Nanobody mutations against a DUF3786 domain-containing protein

The target was a DUF3786 domain-containing protein from the TACK group.

Target sequence: MEARSTLRPSDLIDIRGFEGGQAHHRFLVESLKQRLPVIKHLSRDDAARVAEALGGELVDFKIDEATEWALKVSPFKGFYIYFVLQRYSPEFEDRLLAFYNKEAPELGVPAEDASDFTVLYANAIIYAARRTLNRELPRLSRYL

Starting nanobody, numbered sequentially along the chain: EVQLVESGGGLVQAGGSLRLSCVASGITYDLVDMAWYRQPPGNERDWVATISPVSTFYADSVKGRFTVSRDNAKNTLYLQMNSLEPEDTATYYCWDFENLIWGQGTLVTVSS

Structure prediction before any mutation:
Amino acid sequence: MEARSTLRPSDLIDIRGFEGGQAHHRFLVESLKQRLPVIKHLSRDDAARVAEALGGELVDFKIDEATEWALKVSPFKGFYIYFVLQRYSPEFEDRLLAFYNKEAPELGVPAEDASDFTVLYANAIIYAARRTLNRELPRLSRYL
Amino acid sequence: EVQLVESGGGLVQAGGSLRLSCVASGITYDLVDMAWYRQPPGNERDWVATISPVSTFYADSVKGRFTVSRDNAKNTLYLQMNSLEPEDTATYYCWDFENLIWGQGTLVTVSS
């Protein structure tokens, strides 16, 4: 097992770091917010189990003190998506954010593909949670 | 209890075509978020194509040559591979994001 290095904010970008990515930013914010009612129920231990099921891992990364977990997945070699849950409730709304390794645009990953993968893997987190956690989670739709 | 079985692999000359199938059994729902991956000999498993309810998308190396589709009445995922190149030689796997399972794979060999 490779030892994890500390992940710094400067190592990551959001969708706007991709060429043309600004056009996808609001869509991703809303898409992740729509999935938050299920994903917010994942404790750090839950998220670790979900990450393993997806071939990913939890990483040692914090945006702030409210950061509960950061979950790394890799749709393909060299492209990483980091889902970060910030737990602010009950005083403020929780947040689910997505970041990427800063090298991803250099691999030629278009912003549209990064956006599609992000939504797909947000769904995959929910699918994995329903399969690997032995408890009820809220339903969002027929498939989620 | 859910199982994925790929078929349709084989030996084909460069420039040829193959259609791969991935039949799902033991499921009680439609195939939704599915993908094809491939593992070239001696290399890591690479992503090929993904299908969701709203879109399909492809690795750059196969874009324009490969098409993913599905037939939920038959619980089958397809990969149509055209203009095959020797670099497409690999074992091809289907992946079901919802059930977290891989198929056993089907070997595609593209000769020059």

All structures and binding effects here were computed predictions, not measurements.

Variant 1. D33T was a probable large impairment relative to the starting design, the first incumbent. In CDR1, D33 had rested against target L120 and Y127 and hydrogen-bonded to Y127. The variant could not be placed confidently on the target. Threonine is uncharged and branches close to the backbone, so it may have been unable to reproduce that bond.

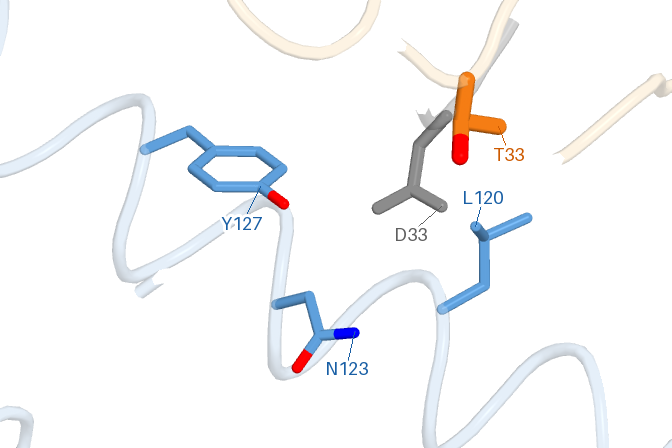
D33T with target L120, N123 and Y127, showing the old side chain in gray, the new one in orange and target residues in blue. Here and below, any dashes link polar atoms that lie close in one sampled model; the text goes by what most predictions agree on, which may be fewer bonds.

Variant 2. When V32D was introduced, predicted binding was greatly weakened. V32, also in CDR1, had lain against target Y143, and the variant had no reliable pose. Burying a carboxylate means stripping away its water, a cost that an aromatic neighbor probably did little to repay.

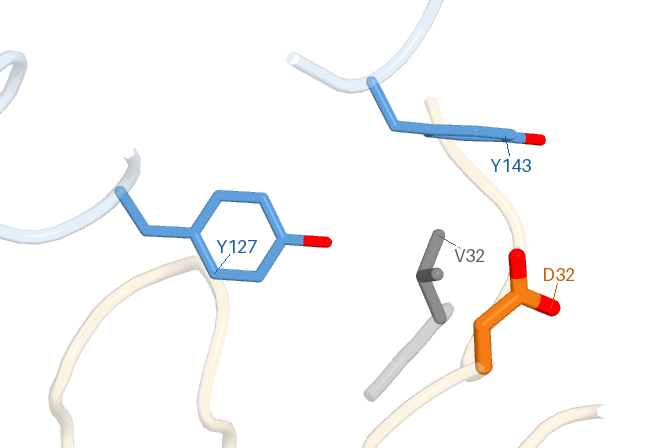
V32D with target Y127 and Y143.

Variant 3. The F97P/E98Q variant was predicted to bind far less strongly than the incumbent. In CDR3, F97 had nestled against target L120, Y121 and Y127, while E98 leaned on Y127. The new binding mode was uncertain. Proline removes the aromatic ring and constrains the backbone, and glutamine removes a charge, but the paired test could not apportion the loss.

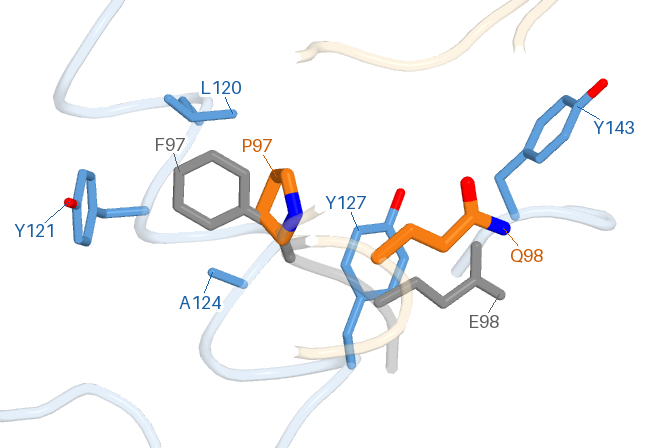
F97P/E98Q with target L120, Y121, A124, Y127 and Y143.

Variant 4. For D30N/E98N, predicted affinity was lower than the incumbent's. D30 in CDR1 had formed a salt bridge with target R142, and E98 had touched Y127. No dependable pose emerged. Asparagine cannot make a salt bridge and is shorter than glutamate, so either mutation could have contributed.

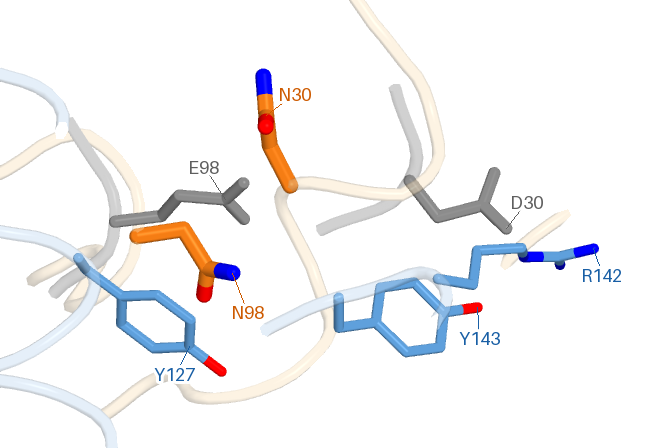
D30N/E98N with target Y127, R142 and Y143.

Variant 5. E98D was a probable large impairment. The model could not settle on a pose, although the mutation kept the charge and removed only a methylene group. This suggested that position 98 needed enough length to lie against target Y127.

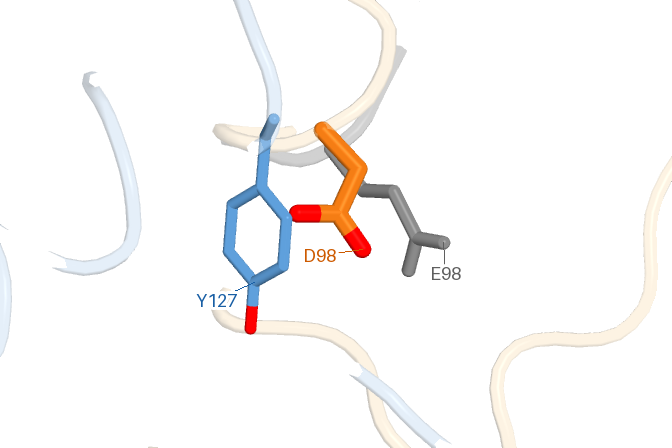
E98D with target Y127, the variant overlaid on the earlier design's pose.

Variant 6. With F97W, predicted binding was sharply weakened, and the variant's placement was uncertain. Tryptophan is aromatic too, but its larger ring system may not have fitted the space phenylalanine occupied among target L120, Y121 and Y127.

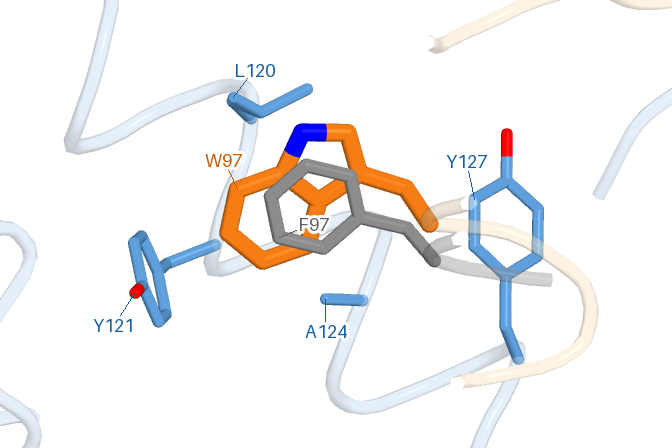
F97W with target L120, Y121, A124 and Y127.

Variant 7. The P53G variant was predicted to bind far more strongly, and it became the incumbent. Neither proline nor glycine at this CDR2 position made a persistent contact with the target, so contacts did not explain the gain. Glycine permits backbone angles that proline forbids, which may have let the loop seat its other residues better.

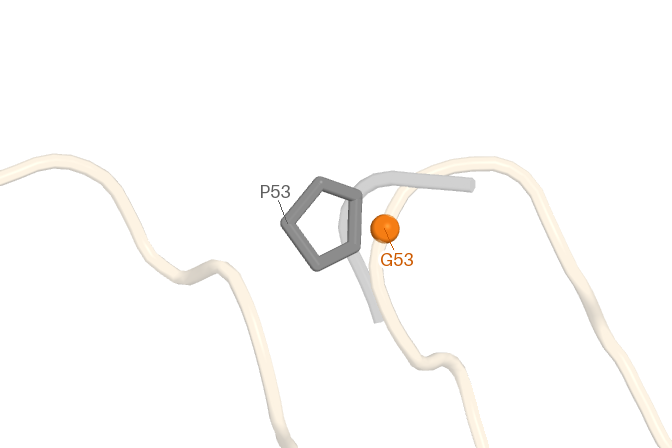
P53G, with no target residue close enough to be drawn.

Variant 8. For S55L, predicted affinity was lower, and the mutation was dropped. Both serine and leucine at this CDR2 position only grazed target D116. The larger hydrophobic side chain thus gained no packing, and its bulk may have been awkward beside a carboxylate.

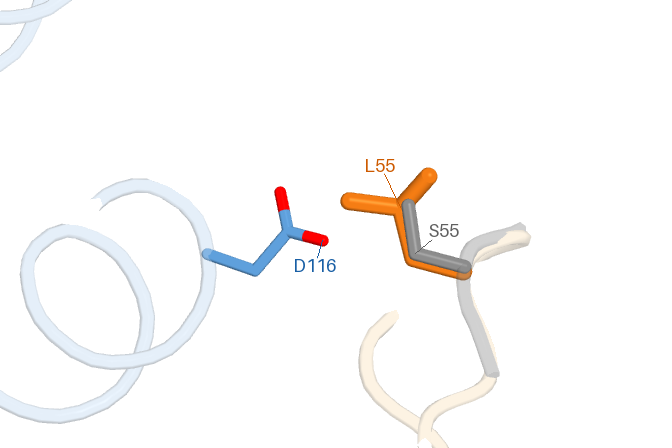
S55L with target D116.

Variant 9. Y29D was a probable improvement and joined P53G in the incumbent. Y29 in CDR1 had made no lasting target contact, whereas D29 formed a salt bridge with target R142 and sat against Y143. An acid within reach of the arginine plausibly explained the gain.

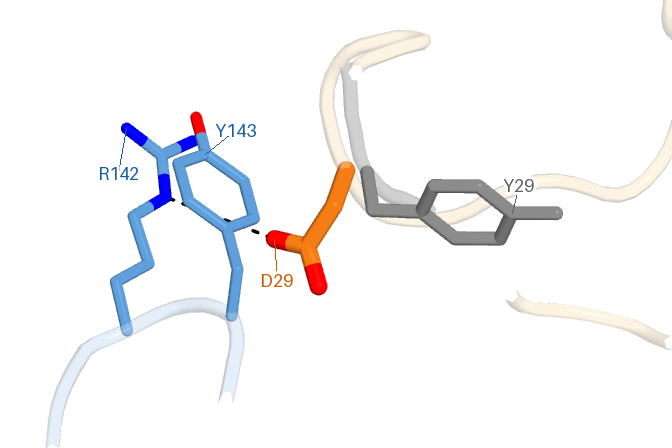
Y29D with target R142 and Y143.

Variant 10. When L100D was introduced, predicted binding was greatly weakened. L100 in CDR3 had fitted against target A128 and R131. Aspartate formed a salt bridge with R131 but lost A128. Elsewhere, binder D30 replaced D29 as the partner of target R142, and R131 exchanged a hydrogen bond with binder N99 for one with the F97 backbone. The new charge pair apparently could not make up for the lost hydrophobic packing.

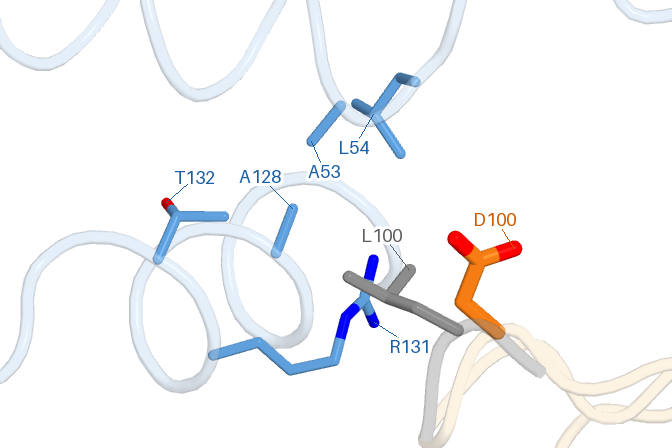
L100D with target A53, L54, A128, R131 and T132.

Variant 11. The F57L/E98R variant was predicted to bind more strongly, and both mutations were carried forward. In CDR2, L57 kept phenylalanine's contacts with target D116 and F117 and added D113. R98 retained target Y127 and also reached Y143, consistent with a long side chain lying along aromatic rings. Binder S55 gained a hydrogen bond to target D116, while the salt bridge from D29 to R142 and the hydrogen bond from N99 to R131 disappeared. Neither mutation could be credited separately.

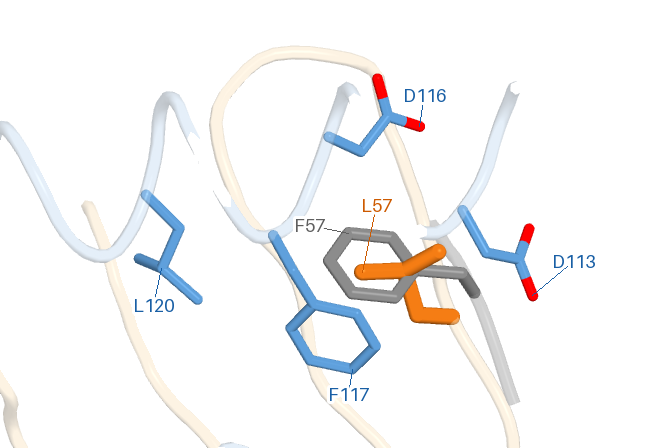
F57L with target D113, D116, F117 and L120.

Variant 12. For R98F, predicted affinity was similar, so the incumbent stayed. Like arginine, phenylalanine contacted target Y127 and Y143, and its backbone hydrogen-bonded to R131. Binder N99 regained its bond to R131, but hydrogen bonds from binder D30 to target Y143 and from D33 to N123 were lost. Position 98 seemed to depend more on reach and packing surface than on charge.

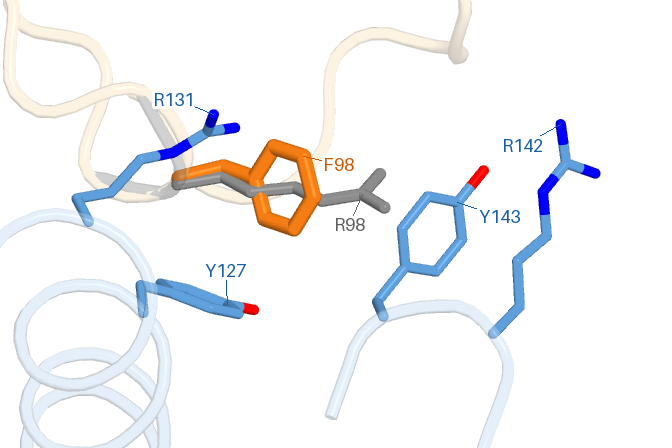
R98F with target Y127, R131, R142 and Y143.

Variant 13. S52T/L57G was a probable large impairment. In CDR2, T52 touched target L120 as serine had, but G57 gave up leucine's contacts with D113, D116 and F117. Binder S55 lost its hydrogen bond to D116, and framework K63 its salt bridge to D113. New contacts from binder D30, Y37 and E44 to target R142, the P75 backbone and K77, respectively, did not compensate. Removing the leucine side chain was the likelier cause, though it was not tested alone.

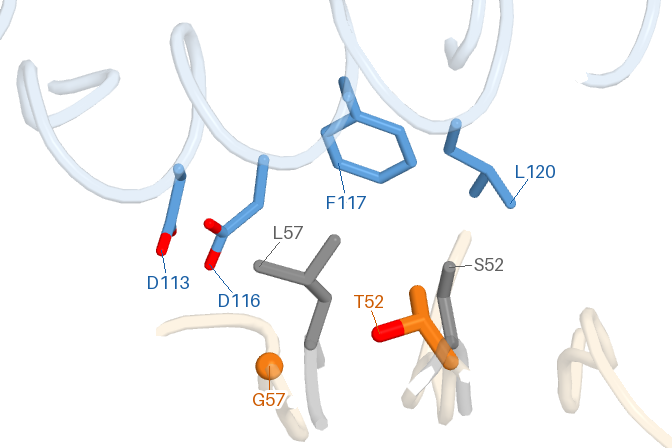
S52T/L57G with target D113, D116, F117 and L120.

Variant 14. With D30L/L100M, predicted binding was essentially unchanged, and the pair was not kept. L30 merely brushed target Y143, to which aspartate had hydrogen-bonded. M100 preserved the contacts with target A128 and R131 and extended to A53, while the binder's N99 backbone bonded to R131. Both mutations may have been neutral, or a loss may have offset a gain.

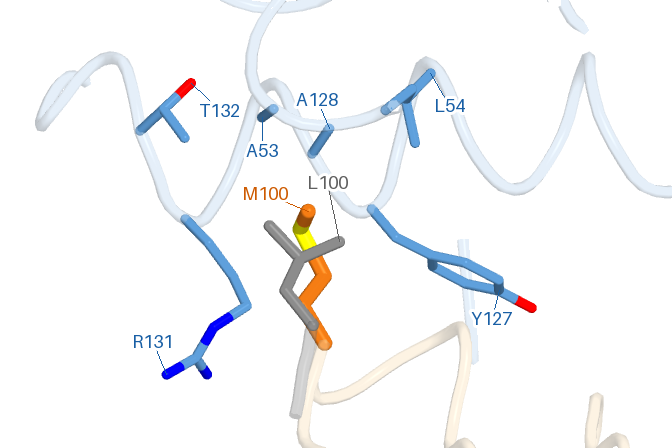
L100M with target A53, L54, Y127, A128, R131 and T132.

Variant 15. The S55A variant was predicted to bind about as strongly as the incumbent, which was retained. Alanine stayed against target D116 without serine's hydrogen bond. Taken with S55L, this suggested that small size mattered more here than the hydroxyl.

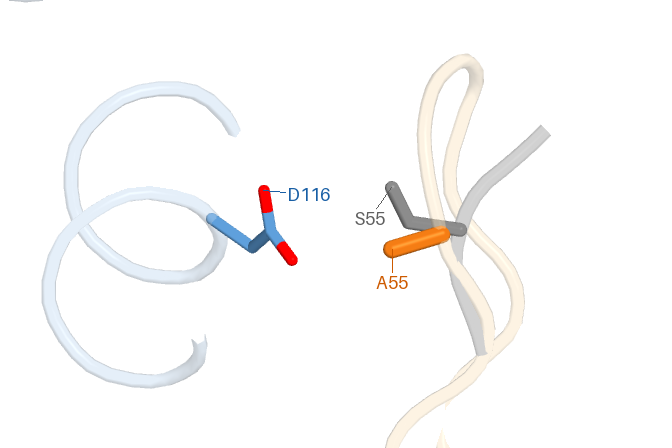
S55A with target D116.

Variant 16. For F97R, predicted affinity was far lower, and no trustworthy pose was obtained. Arginine would have brought a charge into the largely hydrophobic patch of target L120, Y121 and Y127. Together with the tryptophan result, this implied that the site was selective for both shape and nonpolar character.

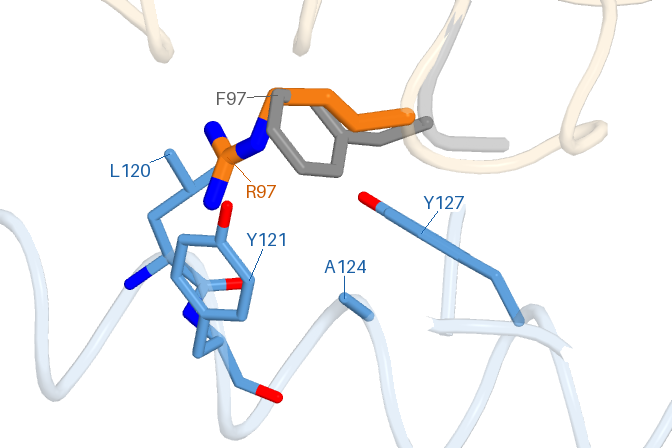
F97R with target L120, Y121, A124 and Y127, the variant overlaid on the earlier design's pose.

The best design overall was variant 11, carrying Y29D/P53G/F57L/E98R. It had a confidently modelled interface and was predicted to bind far more strongly than the starting nanobody.

Final sequence: EVQLVESGGGLVQAGGSLRLSCVASGITDDLVDMAWYRQPPGNERDWVATISGVSTLYADSVKGRFTVSRDNAKNTLYLQMNSLEPEDTATYYCWDFRNLIWGQGTLVTVSS

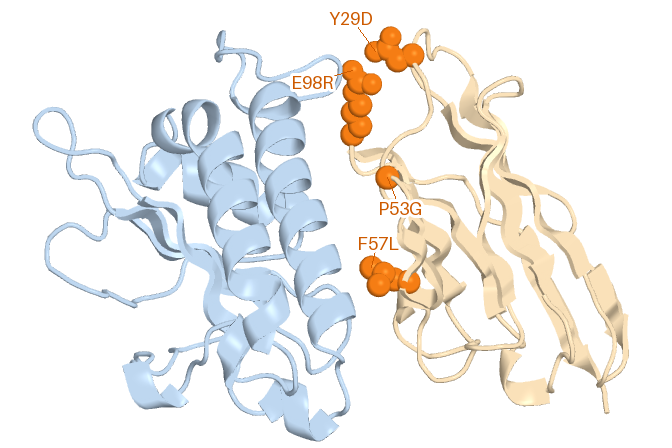
The final complex, with the target in pale blue, the binder in pale orange and side chains that differ from the start as orange spheres.

The predictions favored a binder centered on the target's helical surface around L120 and Y127. Phenylalanine at binder position 97 and aspartate at 33, hydrogen-bonded to target Y127 and N123, appeared to anchor it. Around them, the preferred residues were valine at 32 against target Y143, a long or aromatic side chain at 98 across Y127 and Y143, and a hydrophobic one such as leucine at 100 against A128 and R131. In CDR2, the predictions favored glycine at 53, a small residue at 55, and a hydrophobic side chain at 57 beside target F117. Aspartate was preferred to tyrosine at 29, although its salt bridge did not persist. Framework W47 against target F76 and F117, and salt bridges from binder E1 to target R131 and K63 to D113, completed the interface but were never tested by mutation.

The changes to avoid, on these predictions, were aspartate at 32, 98 or 100, threonine at 33, extra bulk at 55, a larger or charged residue at 97 and, probably, removal of the side chain at 57.